The nanobody studied here covers a surface of bacterial acyl carrier protein where several helices and their adjoining loops meet. Leucines and a phenylalanine form a hydrophobic patch, bordered by acidic residues near the N terminus and by exposed backbone groups.

Target sequence: MTDLKNELRSLIVEALRLNQPPESIPENNLTATLGLDSINSLELLILVEDHFKIRINDEDLSVALVDSLDVLSNYITGKLLLPSQDSGEAEVGAII

Starting nanobody sequence: EVQLVESGGGLVQAGGSLRLSCVASGIPSLSFSLAWYRQPPGNERDWVATIVYDATNYADSVKGRFTVSRDNAKNTLYLQMNSLEPEDTATYYCWDHFRDIWGQGTLVTVSS

Here is the predicted structure of the unmutated complex.
């Protein structure tokens, strides 16, 4: 529920090295509000991948994905709920 | 030191029910993403169900019969299995996606 969005807020503060508390990160318009460009958006998405142990598809790596906590959290949840969709290794990776 | 321990398995007749538990120890709280897998005798380990926070997903073969849930206060993941069939016979494992750790399994045998 809100735990995922709060965790994302903390990641955003850490990734962008912001001098503001996580609770001050808004739900949407993150690109305009935080001054996100393609470089720091990619850095944020890499931290999201590492933190949640998911793989973001290359075609989904965009500034649009990080612009809304709803969009980003739904993407993460979808990846976690469908382990076989992430790769053929998702089935087999659970075996390793 | 971090361990997952499954329990609740046993012998049950077709049509019956079992509730499996997976207790996590050595950590203050359950990971937000947990899953159940099962390995039928002589076969590969198959995905059964996943829970991410409060969201759930199930393999088609168990949808409507199995329910995954969690009790964070008890650091326990549950699998309620209803309308059991002989094809559900397997060793059931819980998996912590985040820590990449597995329990040792609990055997469920469904007889006709």
């Amino acid at each position: 529920m809100t735990d995922l969005k709060n965790e994302l807020r903390s990641l955003i503060v850490e990734a962008l090295r912001l001098n503001q508390p996580p609770e001050s990160i808004p739900e949407n318009n993150l690109t305009a509000t935080l001054g996100l460009d393609s470089i720091n958006s990619l850095e944020l998405l890499i931290l999201v991948e590492d933190h949640f142990k998911i793989r973001i598809n290359d075609e989904d790596l965009s500034v649009a994905l990080v612009d809304s906590l709803d969009v980003l959290s739904n993407y993460i949840t979808g990846k976690l709920l469908l382990p076989s969709q992430d790769s053929g290794e998702a089935e087999v990776g659970a075996i390793i | 030191e971090v361990q997952l321990v499954e329990s609740g398995g046993g012998l049950v007749q077709a049509g019956g029910s079992l509730r499996l538990s997976c207790v996590a120890s050595g950590i203050p709280s359950l990971s937000f993403s947990l899953a159940w897998y099962r390995q039928p005798p002589g076969n590969e380990r198959d995905w059964v169900a996943t829970i991410v926070y409060d969201a759930t997903n199930y393999a088609d073969s168990v949808k409507g019969r199995f329910t995954v849930s969690r009790d964070n206060a008890k650091n326990t993941l549950y699998l309620q299995m209803n309308s059991l069939e002989p094809e559900d016979t397997a060793t059931y494992y819980c998996w912590d996606h985040f820590r990449d750790i597995w329990g040792q399994g609990t055997l469920v045998t469904v007889s006709s």

Numbering is sequential along each chain and follows no antibody scheme. The binder's CDR2 gathers Thr50, Val52, Ala55 and Asn57 around target Leu81, while its Tyr53 reaches target Asp3, Leu4 and Glu7. Binder Phe32 in CDR1 and His97 in CDR3 both lie against target Leu80, and the framework residues Trp47 and Trp102 meet target Pro83 and Ala94, respectively.

All structures and effects on binding described here are computed, and none is measured. Each round makes substitutions in the incumbent, the best design so far, and is judged against it.

## Round 1: Y53T+A55G

The CDR2 pair Y53T+A55G ranks far worse than the starting design. Binder Tyr53 normally rests on target Asp3 and Leu4 and hydrogen bonds to Glu7, while binder Ala55 touches target Leu81. Both substitutions shorten a contacting side chain, a plausible cost, but the variant cannot be placed reliably and neither can be blamed alone.

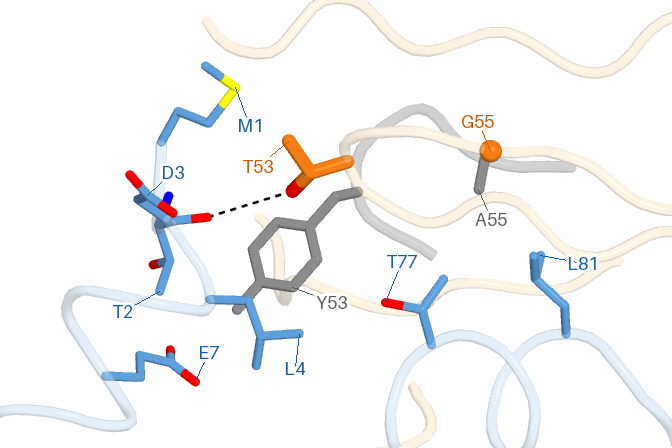
Y53T+A55G beside target Asp3, Leu4, Glu7 and Leu81, with old side chains in gray, new ones in orange and target residues in blue. In every panel, a dashed line is a polar contact in that particular model; the description keeps to bonds found in a majority of the models.

## Round 2: N57A

N57A, in CDR2, is predicted to be harmless. Alanine still touches target Leu81 but gives up the asparagine's hydrogen bond to its backbone. Binder Thr50 picks up a bond to that backbone, which may compensate, while binder Val52 loses contact with target Thr77. With no clear gain, the starting design remains the incumbent.

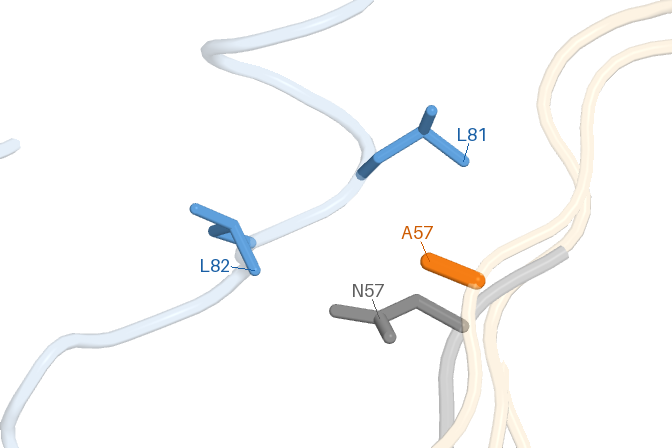
N57A next to target Leu81 and Leu82.

## Round 3: T50A+V52I

Predicted affinity is much lower with T50A+V52I. In the incumbent's CDR2, Thr50 touches target Leu81, and Val52 fits against target Thr77, Leu80 and Leu81. Isoleucine's extra carbon may crowd that spot, or alanine may leave the leucine less covered. No dependable binding geometry emerges to distinguish these ideas.

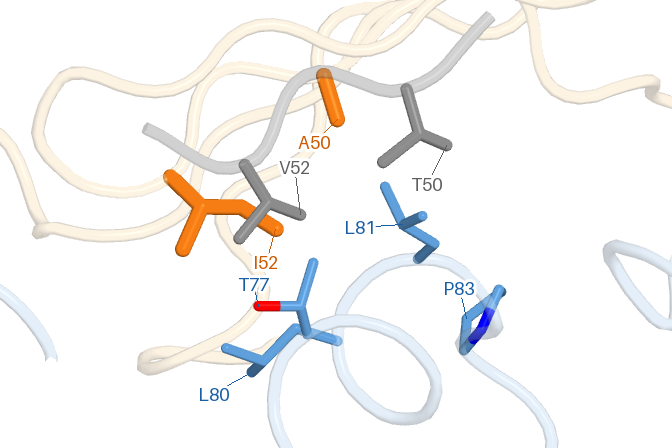
T50A+V52I near target Thr77, Leu80, Leu81 and Pro83.

## Round 4: T50G+Y53K

With T50G+Y53K, predicted binding is weaker. Glycine removes the binder side chain lying against target Leu81, and lysine replaces the ring on target Asp3 and Leu4. A positive charge might seem well suited to target Asp3 and Glu7, but the variant's position is uncertain, so there is no evidence that a salt bridge forms.

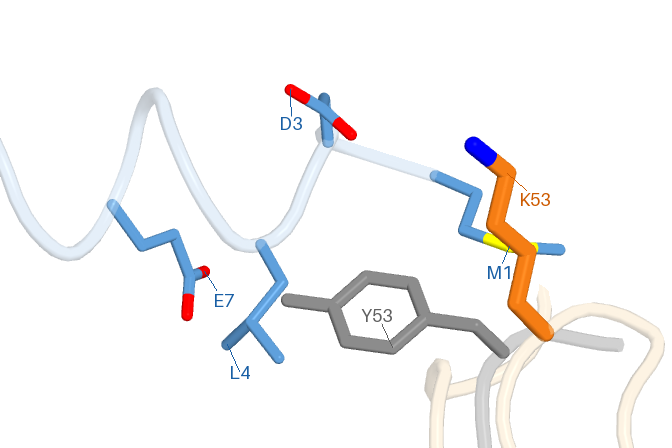
Y53K beside target Met1, Asp3, Leu4 and Glu7.

## Round 5: V52Y+T56M

V52Y+T56M is predicted to be very damaging. Binder Val52 sits against target Thr77, Leu80 and Leu81, whereas binder Thr56 only grazes Leu81. A tyrosine could be too large for the valine's place, although the variant has no trustworthy placement and the methionine may contribute too.

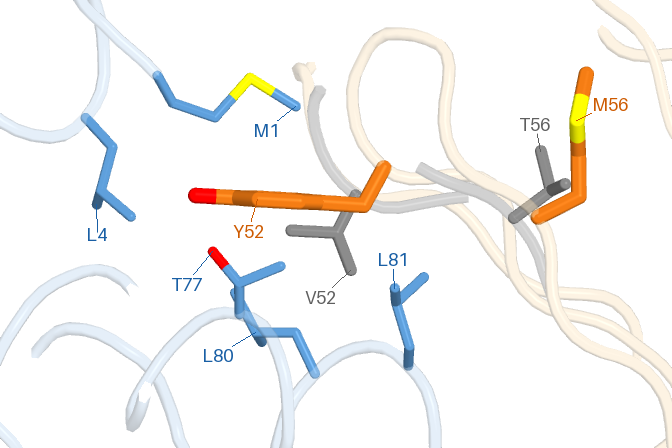
V52Y+T56M with target Thr77, Leu80 and Leu81.

## Round 6: A55K+F98K

Predicted affinity is higher with A55K+F98K, and this design becomes the incumbent. In CDR2, Ala55 touches only target Leu81, but Lys55 also reaches target Met1 and Thr77. In CDR3, Phe98 merely brushes target His51 and Lys53, whereas Lys98 hydrogen bonds to the His51 backbone. Binder His97 adds a bond to the backbone of target Phe52, and binder Val52 lets go of target Thr77.

Lysine offers both a long hydrocarbon stem for packing and an amine that donates hydrogen bonds. Either could explain the gain, so the credit belongs to the pair.

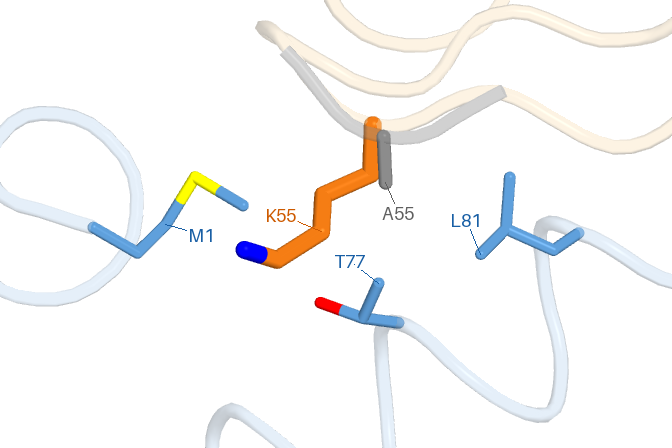
A55K among target Met1, Thr77 and Leu81.

## Round 7: F32V

F32V, in CDR1, ranks worse than the new incumbent. The binder's phenylalanine lies against target Phe52 and Leu80, while valine makes only a glancing contact with target Glu7. One possible reading is that a short, branched side chain fits this loop poorly while supplying none of the ring's packing.

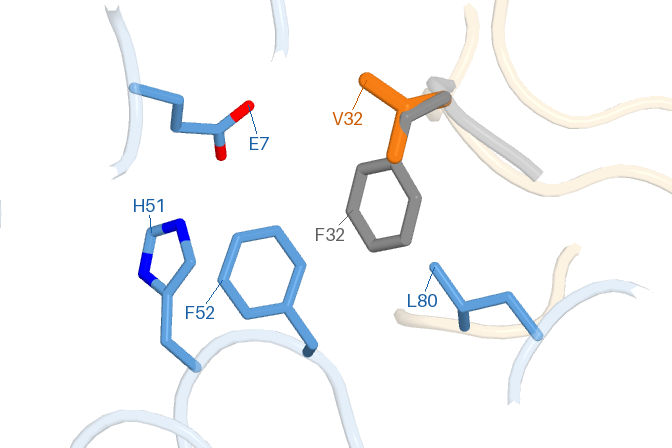
F32V near target Glu7, His51, Phe52 and Leu80.

## Round 8: T50Y+K98F

Predicted binding is far weaker for T50Y+K98F. The first substitution puts a large ring where the binder's small threonine meets target Leu81. The second restores the original phenylalanine, removing the amine that bonds to the backbone of target His51. Crowding and a lost bond are both plausible, but the modelled complex is too uncertain to show either.

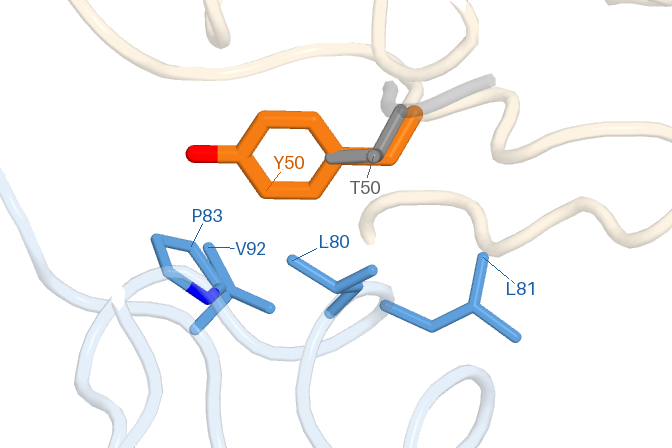
T50Y with target Leu80, Leu81, Pro83 and Val92.

## Round 9: Y53V

On its own, Y53V is predicted to be harmful. The tyrosine's packing on target Asp3 and Leu4 and its hydrogen bond to Glu7 disappear, and valine just skims target Met1. The nanobody shifts, bringing its Phe32 onto target Asp3, Leu4 and Glu7 and away from Leu80. This suggests that tyrosine's reach lets the binder cover the N-terminal helix and the hydrophobic patch at once.

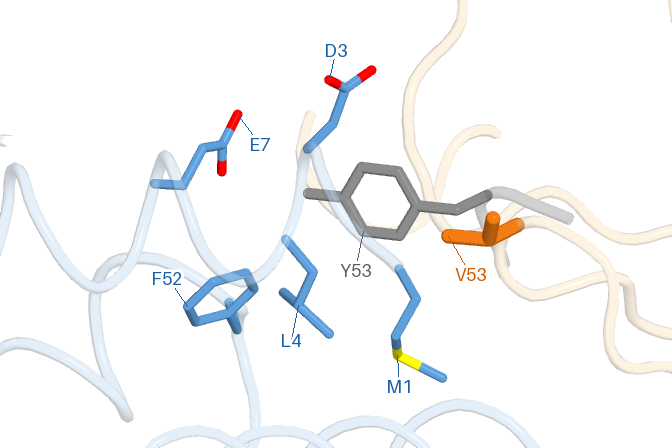
Y53V beside target Met1, Asp3, Leu4 and Glu7.

## Round 10: K98Q

K98Q is predicted to be tolerated, ranking about level with the incumbent. Glutamine bonds to the backbone of target Phe52 instead of His51, so a neutral donor appears able to serve here. As the binder shifts, its His97 loses the Phe52 bond and its contact with target Leu80, and its Asp100 comes near the similarly charged target Glu91. Lys98 is retained.

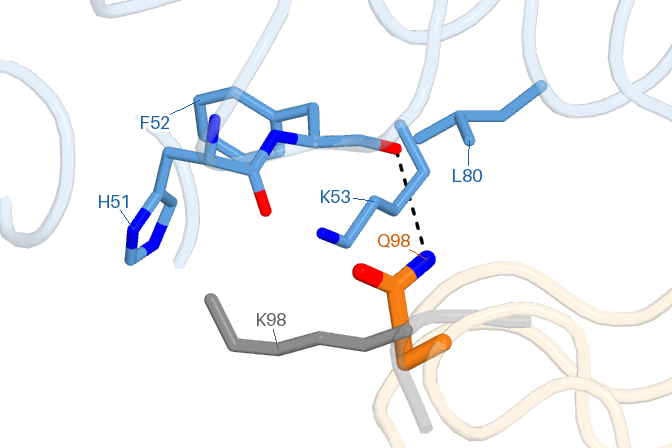
K98Q near target His51, Phe52, Lys53 and Leu80.

## Round 11: N57Y

The single substitution N57Y ranks far worse. Binder Asn57 touches target Leu81 and bonds to its backbone, whereas the tyrosine variant finds no convincing position on the target. Because alanine is tolerated here in round 2, the ring's bulk is a likelier cause than the missing amide alone.

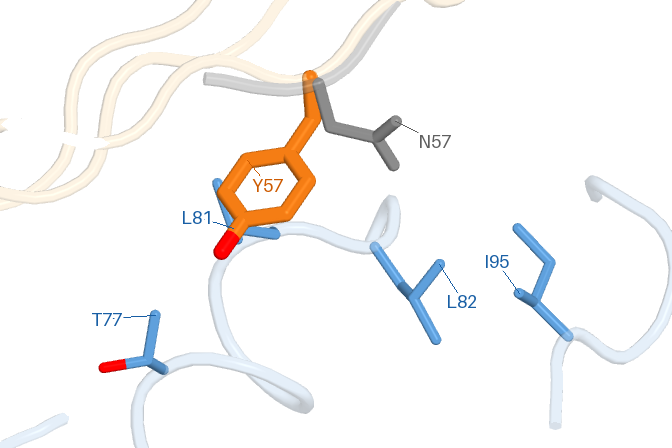
N57Y, laid onto the incumbent's pose, with target Thr77, Leu81, Leu82 and Ile95.

## Round 12: N57Y+W95S

For N57Y+W95S, predicted affinity is much lower than the incumbent's. Binder Trp95, in CDR3, has no persistent target contact, and exchanging it for serine does not rescue the tyrosine beside target Leu81. The complex is again poorly defined. Since N57Y is damaging enough alone, this says little about W95S.

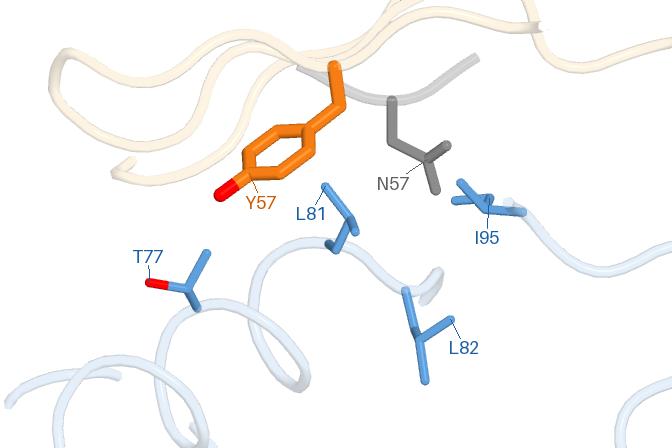
N57Y near target Thr77, Leu81, Leu82 and Ile95.

## Round 13: V52I+K98E

V52I+K98E is predicted to be strongly harmful. Isoleucine enlarges the binder side chain against target Leu80 and Leu81, and glutamate cannot donate the hydrogen bond that lysine gives to the backbone of target His51. No reliable arrangement is found. Both variants containing V52I have fared badly, yet neither isolates it.

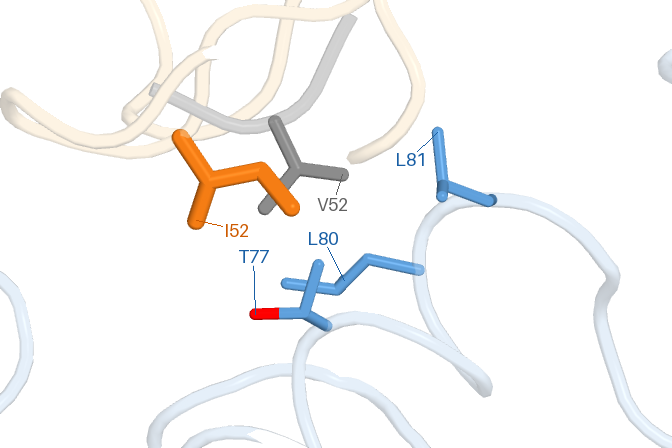
V52I beside target Thr77, Leu80 and Leu81.

## Round 14: D54L+W95L

D54L+W95L leaves predicted binding far weaker. Binder Asp54, in CDR2, hardly reaches target Met1, and binder Trp95 makes no lasting contact, so the interface does not explain the result. The variant cannot be positioned with confidence, perhaps because one of these residues supports the shape of the binder's own loops.

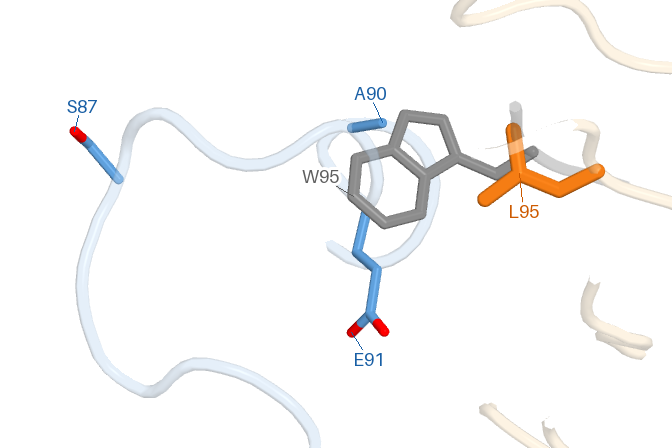
W95L with target Ser87, Ala90 and Glu91.

## Round 15: Y53F+N57M

The design carrying Y53F+N57M ranks far worse. Packing survives, with binder Phe53 on target Asp3 and Leu4 and binder Met57 on target Leu81, but the hydrogen bonds to target Glu7 and the Leu81 backbone are gone. Given the tolerance of N57A, the missing tyrosine hydroxyl or the longer methionine may matter most, though the pair cannot separate them.

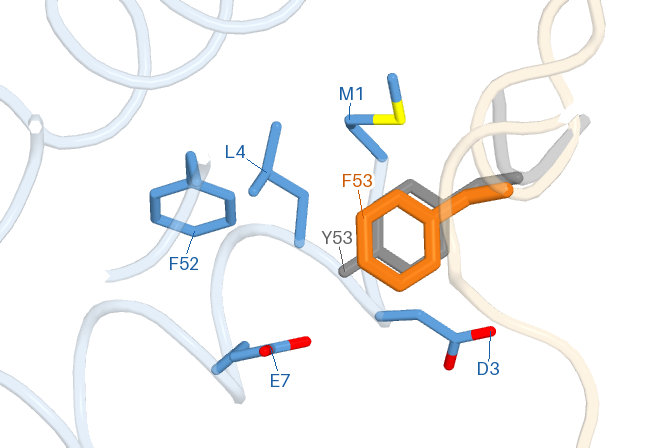
Y53F beside target Asp3, Leu4 and Glu7.

## Round 16: F32G

Predicted affinity is about unchanged with F32G, and the incumbent keeps Phe32. The ring's contacts with target Phe52 and Leu80 vanish, glycine makes no steady replacement, and the binder shifts. Lost packing alone therefore seems insufficient to explain the valine result in round 7. Glycine's flexibility may permit an adjustment that valine hinders.

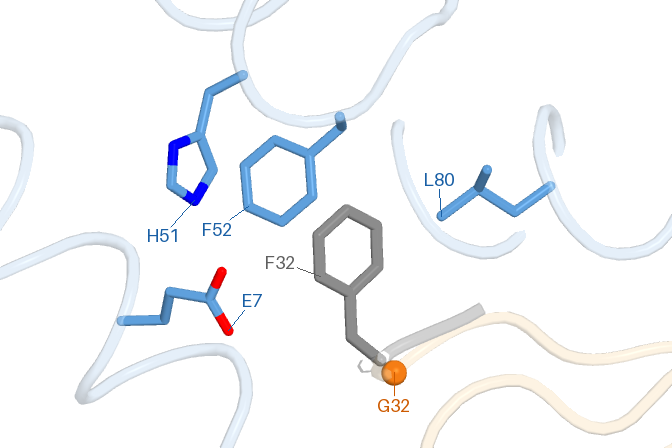
F32G near target Glu7, His51, Phe52 and Leu80.

## Round 17: S33A

S33A, in CDR1, is predicted to be advantageous and is carried forward. Serine and alanine both make only marginal contact with target Leu80, so the contacts do not account for the gain. Removing a hydroxyl near a hydrophobic surface, or steadying the loop, are possible explanations.

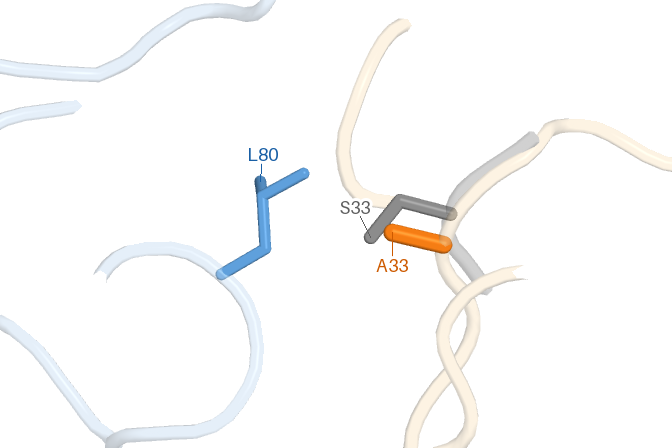
S33A next to target Leu80.

## The resulting design and its lessons

The best design overall carries S33A+A55K+F98K. It ranks far better than the starting nanobody, and its interface is predicted with moderate confidence.

Final nanobody sequence: EVQLVESGGGLVQAGGSLRLSCVASGIPSLSFALAWYRQPPGNERDWVATIVYDKTNYADSVKGRFTVSRDNAKNTLYLQMNSLEPEDTATYYCWDHKRDIWGQGTLVTVSS

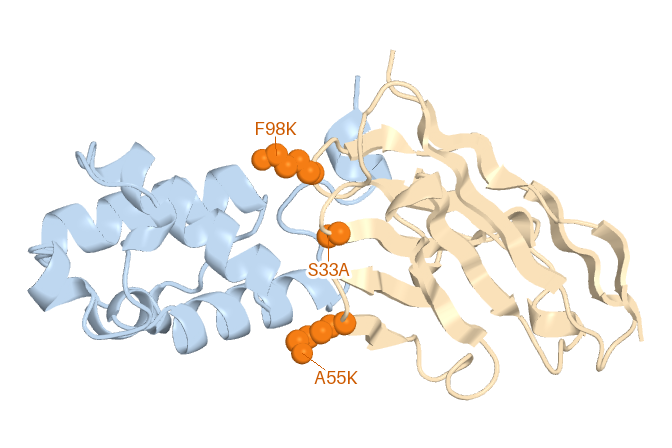
The final complex, with the target in pale blue, the binder in pale orange and the side chains of S33A+A55K+F98K as orange spheres.

The predictions favor compact side chains around target Leu80 and Leu81: binder Thr50, Val52 and Asn57, with alanine also tolerated at 57. Every variant that enlarges one of these ranks far worse, although only N57Y does so in isolation. At the target's N-terminal helix, they favor binder Tyr53, whose ring covers target Met1, Asp3 and Leu4 while its hydroxyl bonds to Glu7.

Along the target backbone from His51 to Lys53, the models favor hydrogen-bonding partners, namely binder His97 and lysine or glutamine at 98. Binder Lys55, introduced together with Lys98, extends the packing, and alanine is preferred to serine at binder position 33. Position 32 accepts phenylalanine or glycine better than valine. For predicted affinity, avoid adding bulk at binder positions 50, 52 and 57, replacing Tyr53, or assuming that residues with little target contact are free to change.